Biochemist: What surface does this 70-residue minibinder cover on its target, a peptidoglycan binding-like domain-containing protein from Cyanophyceae?

Target: MTNYKNSEIRSILNGLGYRSHLNSNDLDFPISQDESDLTDEPTRKAIMKFQVDYDLTVDGVVGQQTMAKMQEEMNVLHEELNWIMGTNISLDQPFYGRKTINAVQQFQRRYIITIDGLASFALREELFETLQDNAQATSTNTAVI

Starting binder: KIDLDELSIEELIRLYIIKSIRFKEFVKRHGGEATERILSKASFLAALEARILRLLLGEDGDDDDARRRR

Predicted complex (target, then binder):
């Protein structure tokens, strides 16, 4: 097993905001248990939206290029959460799983009123801003700018 | 809170890498519209790079007598 299972791809698409709860039968949204082929219309549209956002070939298929970008996005997300929230999410298995959801909810509880465990573009931008805002150099001031 | 002065060079490099990835995404998404935010993020990356460089050189910016003896 060298790549994501289909349920893991669905969970990543759900968690990053590319699939709606309304278009899913997943009881534990954003986590998916659905291993069926990635050919249903909501999933293909979600894959194409991801591909557009990241300048990939827009073919609605999770090939090597799309797979690698998903892995990169999950690793960046998990490292940001670990830096900001003090979590210890493993970077060896970049899944949108329970640890991801819990860390996102911790961030949302501290900084945002809606607690849904989803790392949409808006939430990922908040993480990016928060990481910078939380970083200070004790011996450095803003006079350099 | 993250104190940049207390991070190891390994931690600084990791932080620089993830921020660089996010910065490229941010510029792509907001390029023509978010000039002030783009400049702020670029300045943060430059500060990380400068800190990494100072650690590699082993200096603190006041070094007239850094060469003690050999």
């Amino acid at each position: 097993m060298t790549n994501y299972k289909n349920s893991e791809i669905r969970s990543i698409l759900n968690g990053l905001g590319y699939r709606s709860h309304l278009n899913s039968n997943d009881l534990d949204f954003p986590i998916s248990q659905d291993e069926s082929d990635l050919t249903d219309e909501p999933t293909r549209k979600a894959i194409m939206k991801f591909q557009v956002d990241y300048d990939l070939t827009v073919d609605g298929v999770v090939g090597q290029q799309t797979m690698a970008k998903m892995q990169e996005e999950m690793n960046v997300l998990h490292e940001e959460l670990n830096w900001i929230m003090g979590t210890n999410i493993s970077l060896d298995q970049p899944f949108y799983g329970r640890k991801t959801i819990n860390a996102v909810q911790q961030f949302q509880r501290r900084y945002i009123i809606t607690i849904d465990g989803l790392a949409s573009f808006a939430l990922r931008e908040e993480l990016f801003e928060t990481l910078q805002d939380n970083a200070q150099a004790t011996s450095t001031n803003t006079a350099v700018i | 809170k993250i104190d940049l002065d207390e991070l190891s060079i390994e931690e600084l490099i990791r932080l620089y890498i993830i921020k660089s990835i996010r910065f490229k995404e941010f510029v792509k998404r907001h390029g023509g519209e978010a000039t002030e935010r783009i400049l702020s993020k670029a300045s943060f990356l430059a500060a990380l790079e400068a800190r990494i460089l100072r650690l590699l050189l082993g200096e603190d910016g006041d070094d007239d007598d850094a060469r003690r003896r050999r």

Structural biologist: It lays two helices and a loop across a largely helical face, where target V76, W83, F128 and L131 lie among acidic E73, E79, E80, E125 and E129. All structures and binding outcomes here are computed, not measured. Each design makes swaps in the best design so far and is compared with it.

Biochemist: Consider R to G at position 22, F to Y at 23, F to N at 26 and S to L at 40. Binder R22 forms salt bridges with target E73 and E80, F23 grazes target F128, F26 rests against it, and S40 hydrogen-bonds to target Q132. Do the swaps raise, lower or preserve predicted binding?

Structural biologist: They lower it sharply, and no reliable pose emerges. Losing salt bridges and aromatic packing could both matter, but no swap is isolated.

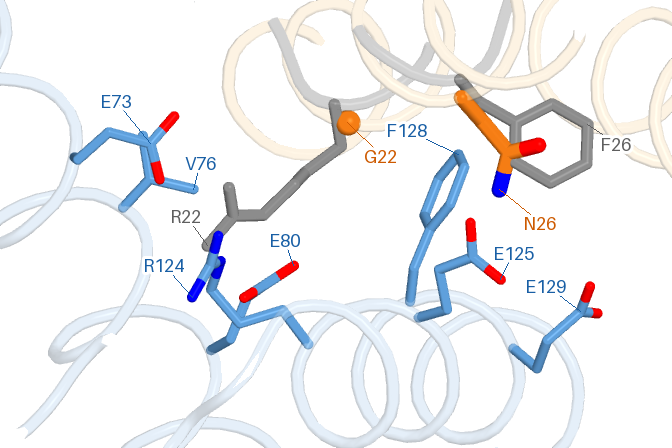
R to G at position 22 and F to N at 26, overlaid on the earlier pose near target E73, E80 and F128, with old side chains gray, new ones orange and target residues blue. Throughout, dashed lines are the polar contacts of just the one model drawn; the text follows the consensus of the predictions, so the two can differ.

Biochemist: Binder D3 hydrogen-bonds to target T138, and I21 touches target E72 and V76. In what direction would D to E at position 3 with I to V at 21 move predicted binding?

Structural biologist: Downward. E3 touches target T138 without hydrogen bonds, V21 reaches only target V76, and the loop loses backbone bonds to target Q136. A looser loop or thinner packing may be responsible.

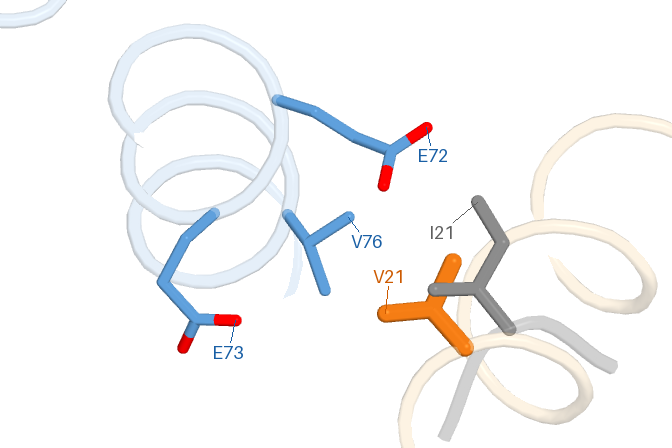
I to V at position 21, beside target E72, E73 and V76.

Biochemist: Binder L7 touches target W83, while R22 also lies against target V76 and F128. Is the expected effect of L to H at position 7 with R to K at 22 on affinity positive, negative or null?

Structural biologist: Strongly negative, with no dependable placement. Lysine keeps the charge but may lack arginine's reach and branched hydrogen bonding, though the histidine could also contribute.

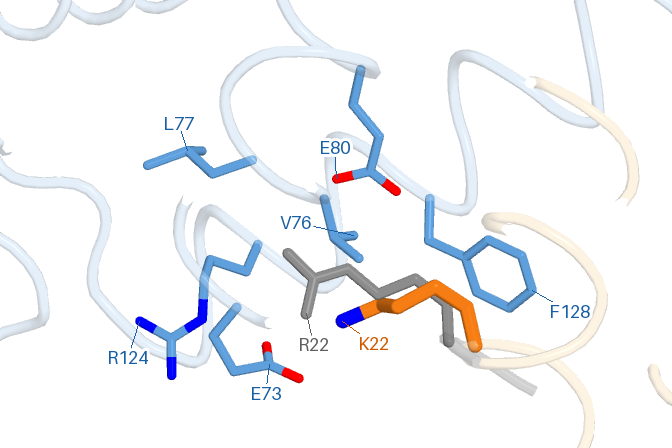
R to K at position 22, near target E73, E80 and F128.

Biochemist: In the binder's first helix, L15 meets target W83 and L131. Tag the prediction for L to F at position 15: better, worse or tie.

Structural biologist: Tie, so it is not kept. The ring retains both contacts and adds target A135, suggesting room for bulk without a clear reward.

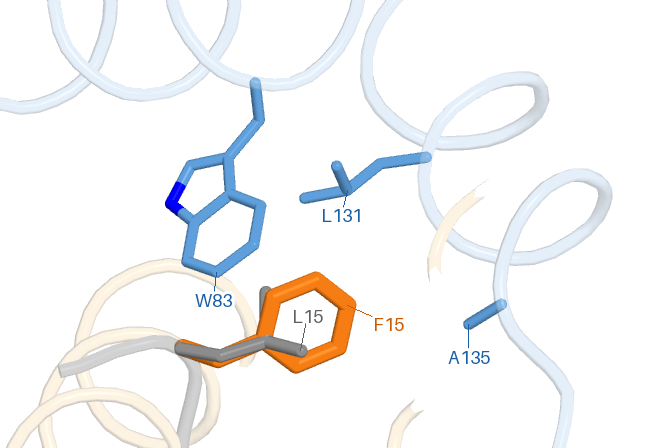
L to F at position 15, with target W83, L131 and A135.

Biochemist: Binder K1 grazes target N134, I2 touches target W83 and A135, R22 bridges its two glutamates, and K41 pairs with target E129. Does predicted binding get worse or better with K to S at position 1, I to L at 2, R to E at 22 and K to F at 41?

Structural biologist: Much worse, most likely, and the pose is unresolved. An acid facing target E73 and E80 is plausibly repelled, although the other swaps cloud the cause.

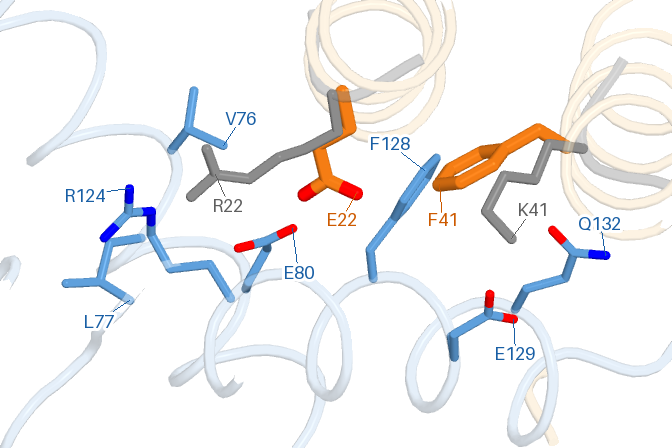
R to E at position 22 and K to F at 41, overlaid on the earlier pose near target E80, F128 and E129.

Biochemist: Binder E11 touches target W83, F23 skims target F128, R29 pairs with target E125, and F44 covers target Q132 and A135. E to M at position 11, F to E at 23, R to K at 29 and F to N at 44 would impair recognition. True?

Structural biologist: Not true; predicted recognition stays about steady, and the start remains our reference. M11 still touches target W83, K29 pairs with target D53, and N44 bonds to the backbone of target Q132. New polar contacts may offset those lost.

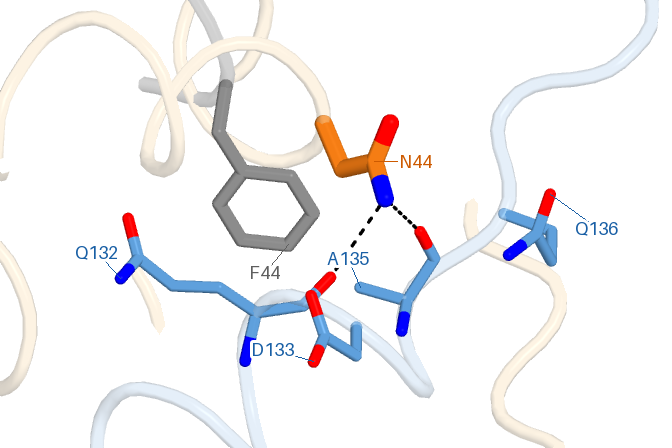
F to N at position 44, near target Q132 and A135.

Biochemist: Consider E to I at position 25 and F to W at 44. Binder E25 touches target Y54 near the like-charged E73, and F44 meets target Q132 and A135. Is predicted binding raised, lowered or preserved?

Structural biologist: Lowered. The binder shifts, with I25 against target D53 and F121 and W44 against target F128 and Q132. Binder I2 loses backbone bonds, which may outweigh any relief of repulsion.

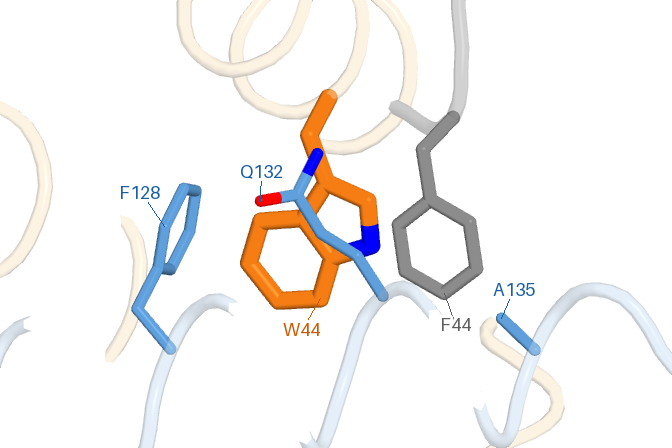
F to W at position 44, with target F128, Q132 and A135.

Biochemist: Binder I18 leans on target E79. Which way, if any, would I to R at position 18 move modelled binding?

Structural biologist: Steeply downward, leaving no trustworthy pose. Despite the nearby acids, a long charged side chain probably fits poorly beside target V76, W83 and L131.

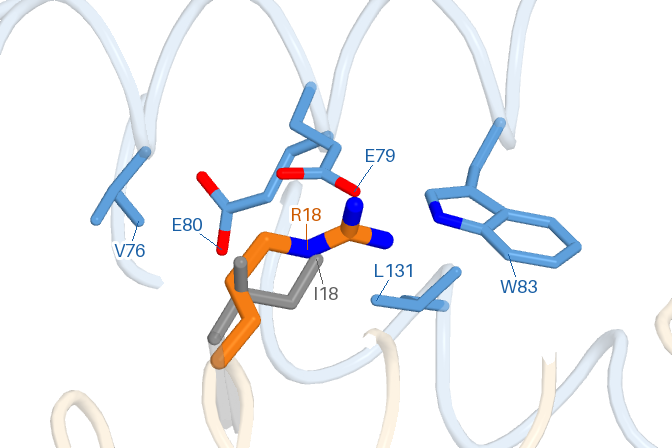
I to R at position 18, overlaid on the earlier pose near target V76, E79 and W83.

Biochemist: Binder R14 pairs with target E79, and E25 touches target Y54. Is the predicted effect of R to M at position 14 with E to I at 25 positive, negative or null?

Structural biologist: Negative. M14 scarcely reaches target E79, I25 again meets target D53 and F121, and the binder shifts and loses loop bonds. The repeat casts suspicion on I25, though the missing salt bridge may count too.

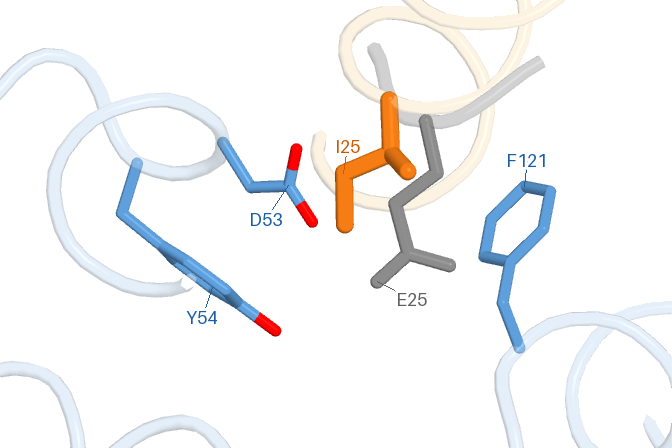
E to I at position 25 near target D53, Y54 and F121, with the old binder overlaid on the new pose.

Biochemist: Take R to P at position 22 alone, replacing the partner of target E73 and E80. Is the prediction better, worse or a tie?

Structural biologist: Far worse, without a credible pose. Proline cannot form those salt bridges and probably disrupts the helix as well.

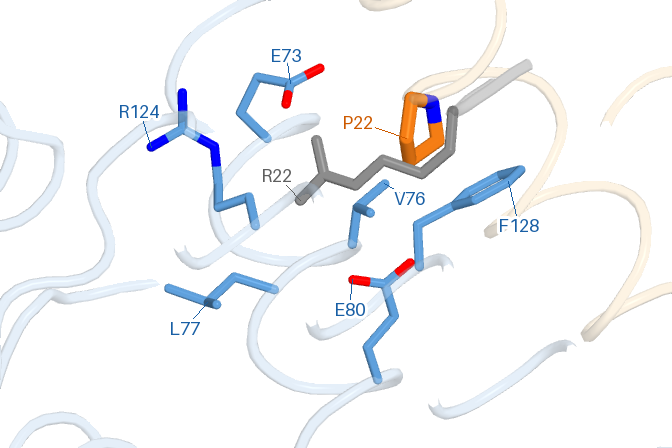
R to P at position 22, near target E73, V76 and E80.

Biochemist: In the binder's second helix, K41 touches target F128 and pairs with target E129. Should we expect worse or better binding from K to Q at position 41?

Structural biologist: Better, most likely, and this becomes the best design so far. Q41 stays against target F128 and hydrogen-bonds to target Q132. A neutral amide seems to suit this spot, even without the salt bridge.

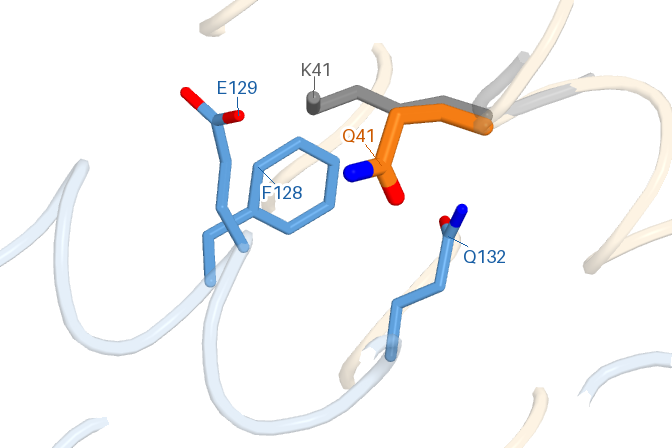
K to Q at position 41, with target F128, E129 and Q132.

Biochemist: Binder L7 sits in the loop against target W83. L to F at position 7 would impair recognition. True?

Structural biologist: Not true; predicted recognition is about level, so leucine stays. F7 still meets target W83, but the pose shifts and the loop loses contacts with target N134 and A135, perhaps cancelling any benefit.

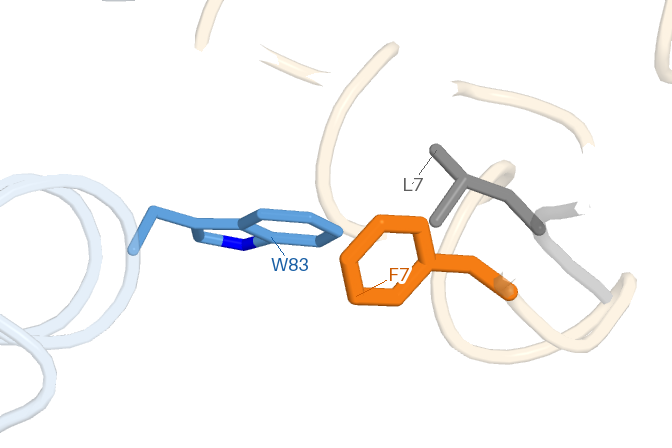
L to F at position 7, beside target W83.

Biochemist: Consider E to M at position 11 with I to Y at 18. Binder E11 touches target W83, and I18 now touches target V76 and E79. Does predicted binding rise, fall or hold?

Structural biologist: It falls a long way, although M11 keeps its contact and Y18 adds target E80, W83 and L131. The contacts don't explain this. Since M11 appears in an earlier tie, I suspect crowding by tyrosine.

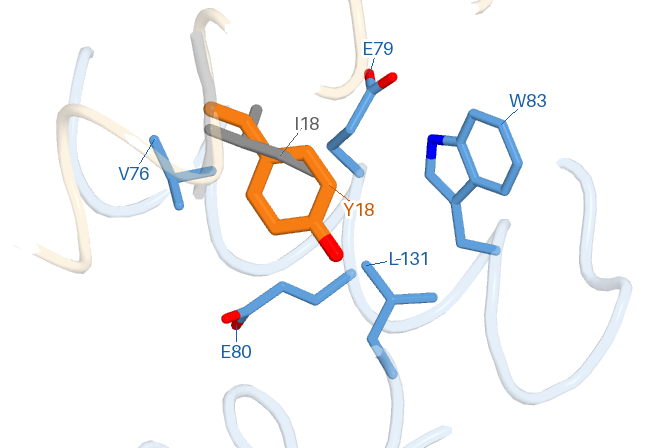
I to Y at position 18, among target V76, E79, E80, W83 and L131.

Biochemist: Binder I2 touches target W83 and A135, D3 now has no stable partner, and I18 and R22 both meet target V76 and nearby acids. Where would I to A at position 2, D to N at 3, I to L at 18 and R to Y at 22 move predicted binding?

Structural biologist: Far downward, with no settled pose. That fits the other designs lacking R22, but the blame cannot be divided.

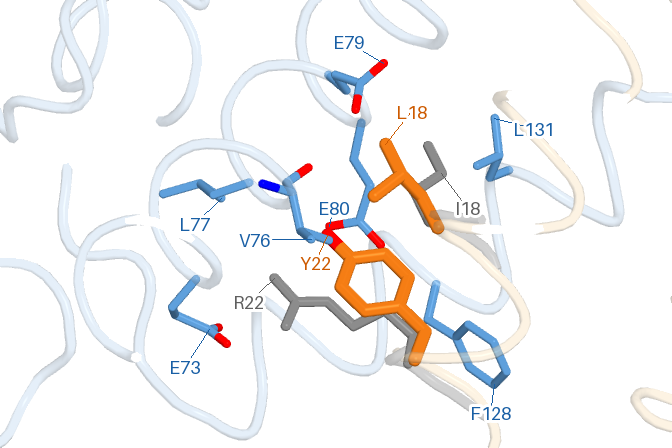
R to Y at position 22 and I to L at 18, overlaid on the earlier pose near target E73, V76, E79 and E80.

Biochemist: Binder R37 forms a salt bridge with target E129. Is the computed effect of R to F at position 37 on affinity positive, negative or null?

Structural biologist: Negative. The ring lies against target F128 and E129, but packing apparently cannot replace charge pairing here.

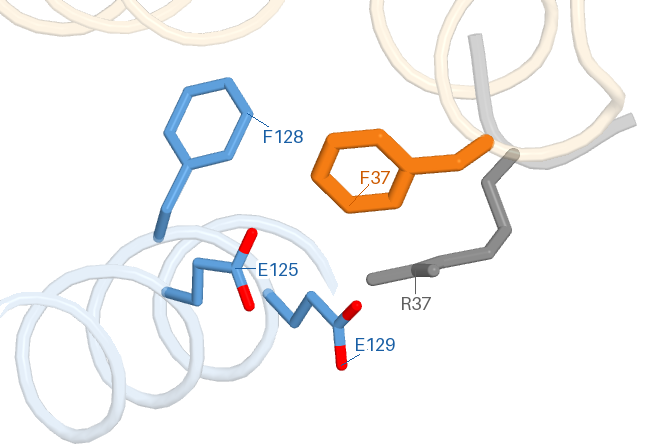
R to F at position 37, with target E125, F128 and E129.

Biochemist: With binder Q41 in place and I18 against target V76 and E79, tag the prediction for I to R at position 18: better, worse or tie.

Structural biologist: Far worse again, with no reliable placement. The swap in the second helix evidently does nothing to accommodate arginine here.

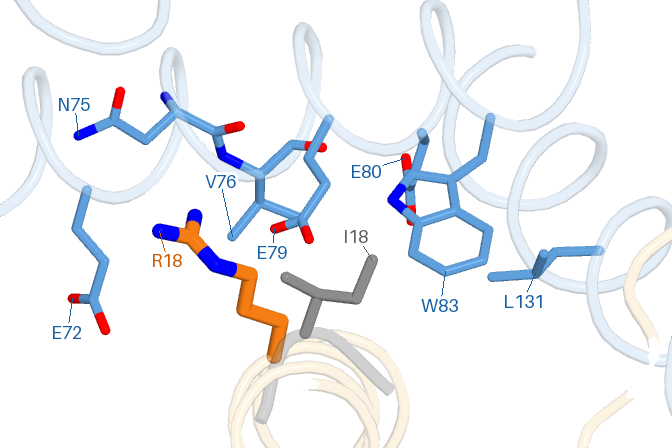
I to R at position 18, near target V76, E79, E80 and W83.

Biochemist: Binder K19 touches target F128 and L131 and bonds to the former's backbone, while I18 meets target V76 and E79. Does predicted binding get worse or better with I to V at position 18 and K to F at 19?

Structural biologist: Better, most likely, and both carry forward. V18 keeps target E79, and F19 lies against target F128 and Q132, though binder Q41 loses its hydrogen bond. A compact residue beside an aromatic one may fit this nonpolar patch, but neither earns separate credit.

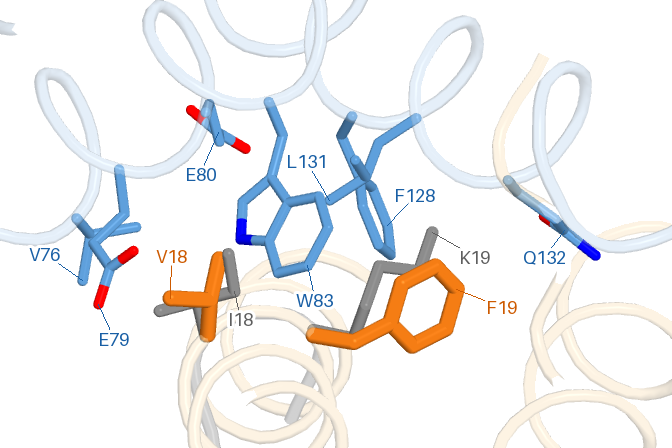
I to V at position 18 and K to F at 19, near target E79, F128 and Q132.

Biochemist: Binder L7 and L15 touch target W83, I17 has no lasting contact, and F23 grazes target F128. L to F at position 7, L to F at 15, I to R at 17 and F to H at 23 would impair recognition. True?

Structural biologist: Not true; predicted recognition improves, and all four are kept. Binder F7 and F15 meet target W83, now joined by binder R14 and V18, while R17 and H23 make little or no contact. Fuller packing around the tryptophan may help, although each phenylalanine alone only ties in earlier designs.

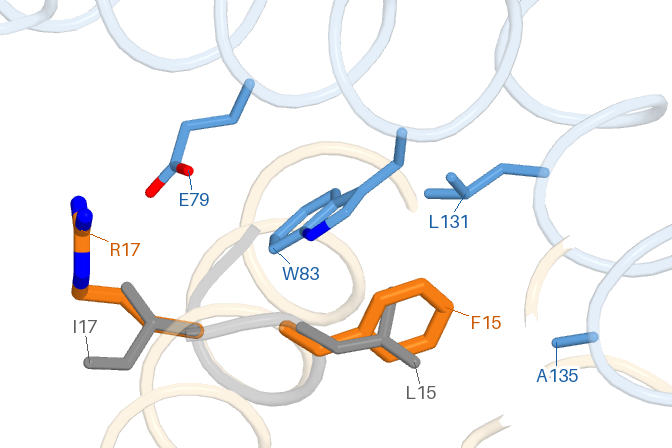
L to F at position 15 and I to R at 17, with target E79, W83, L131 and A135.

Biochemist: Consider D to N at position 5, F to Y at 19, R to K at 37 and R to K at 51. Binder D5 brushes target S139, F19 meets target F128 and Q132, R37 pairs with target E129, and R51 has no regular partner. Is predicted binding raised, lowered or preserved?

Structural biologist: Greatly lowered. K37 keeps the salt bridge, but Y19 hydrogen-bonds to target E80 in a shifted pose, and binder R14 and F15 lose some packing. The hydroxyl may favor a poorer arrangement, though it is not isolated.

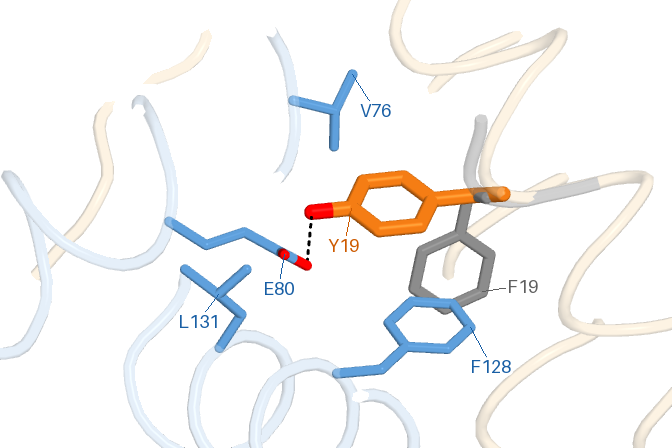
F to Y at position 19 near target V76, E80, F128 and L131, with the old binder overlaid on the new pose.

Biochemist: Which design is best overall?

Structural biologist: The one combining L to F at positions 7 and 15, I to R at 17, I to V at 18, K to F at 19, F to H at 23 and K to Q at 41. It is predicted to bind far better than the start, with a confidently modelled interface.

Final binder: KIDLDEFSIEELIRFYRVFSIRHKEFVKRHGGEATERILSQASFLAALEARILRLLLGEDGDDDDARRRR

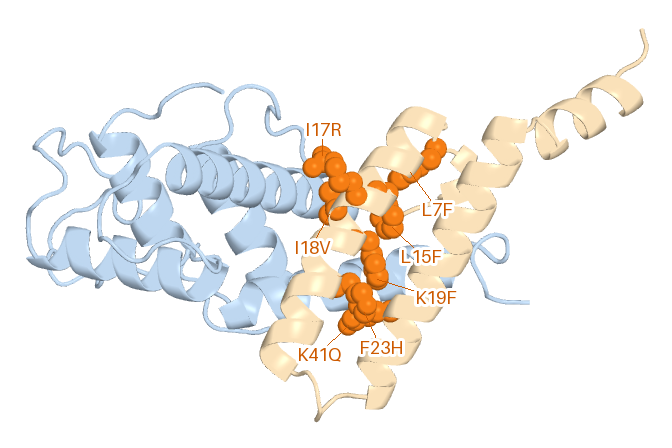
The whole final complex, with the target pale blue, the binder pale orange and side chains that differ from the start as orange spheres.

Biochemist: So what does this target want from a binder?

Structural biologist: The predictions favor a nonpolar center with well-placed arginines: binder R22 between target E73 and E80, R37 beside target E129, and possibly R14 beside target E79. They favor neutral glutamine at binder position 41 and, in combination, a compact nonpolar residue at 18, phenylalanine at 19 against target F128, and phenylalanines at 7 and 15 around target W83.

They disfavor replacing binder R22, putting arginine at 18, or trading the charge at 37 for a ring. Tyrosine at 18 or 19 and isoleucine at 25 also look risky, though each appears only alongside other swaps. Extra contacts alone do not ensure better predicted binding.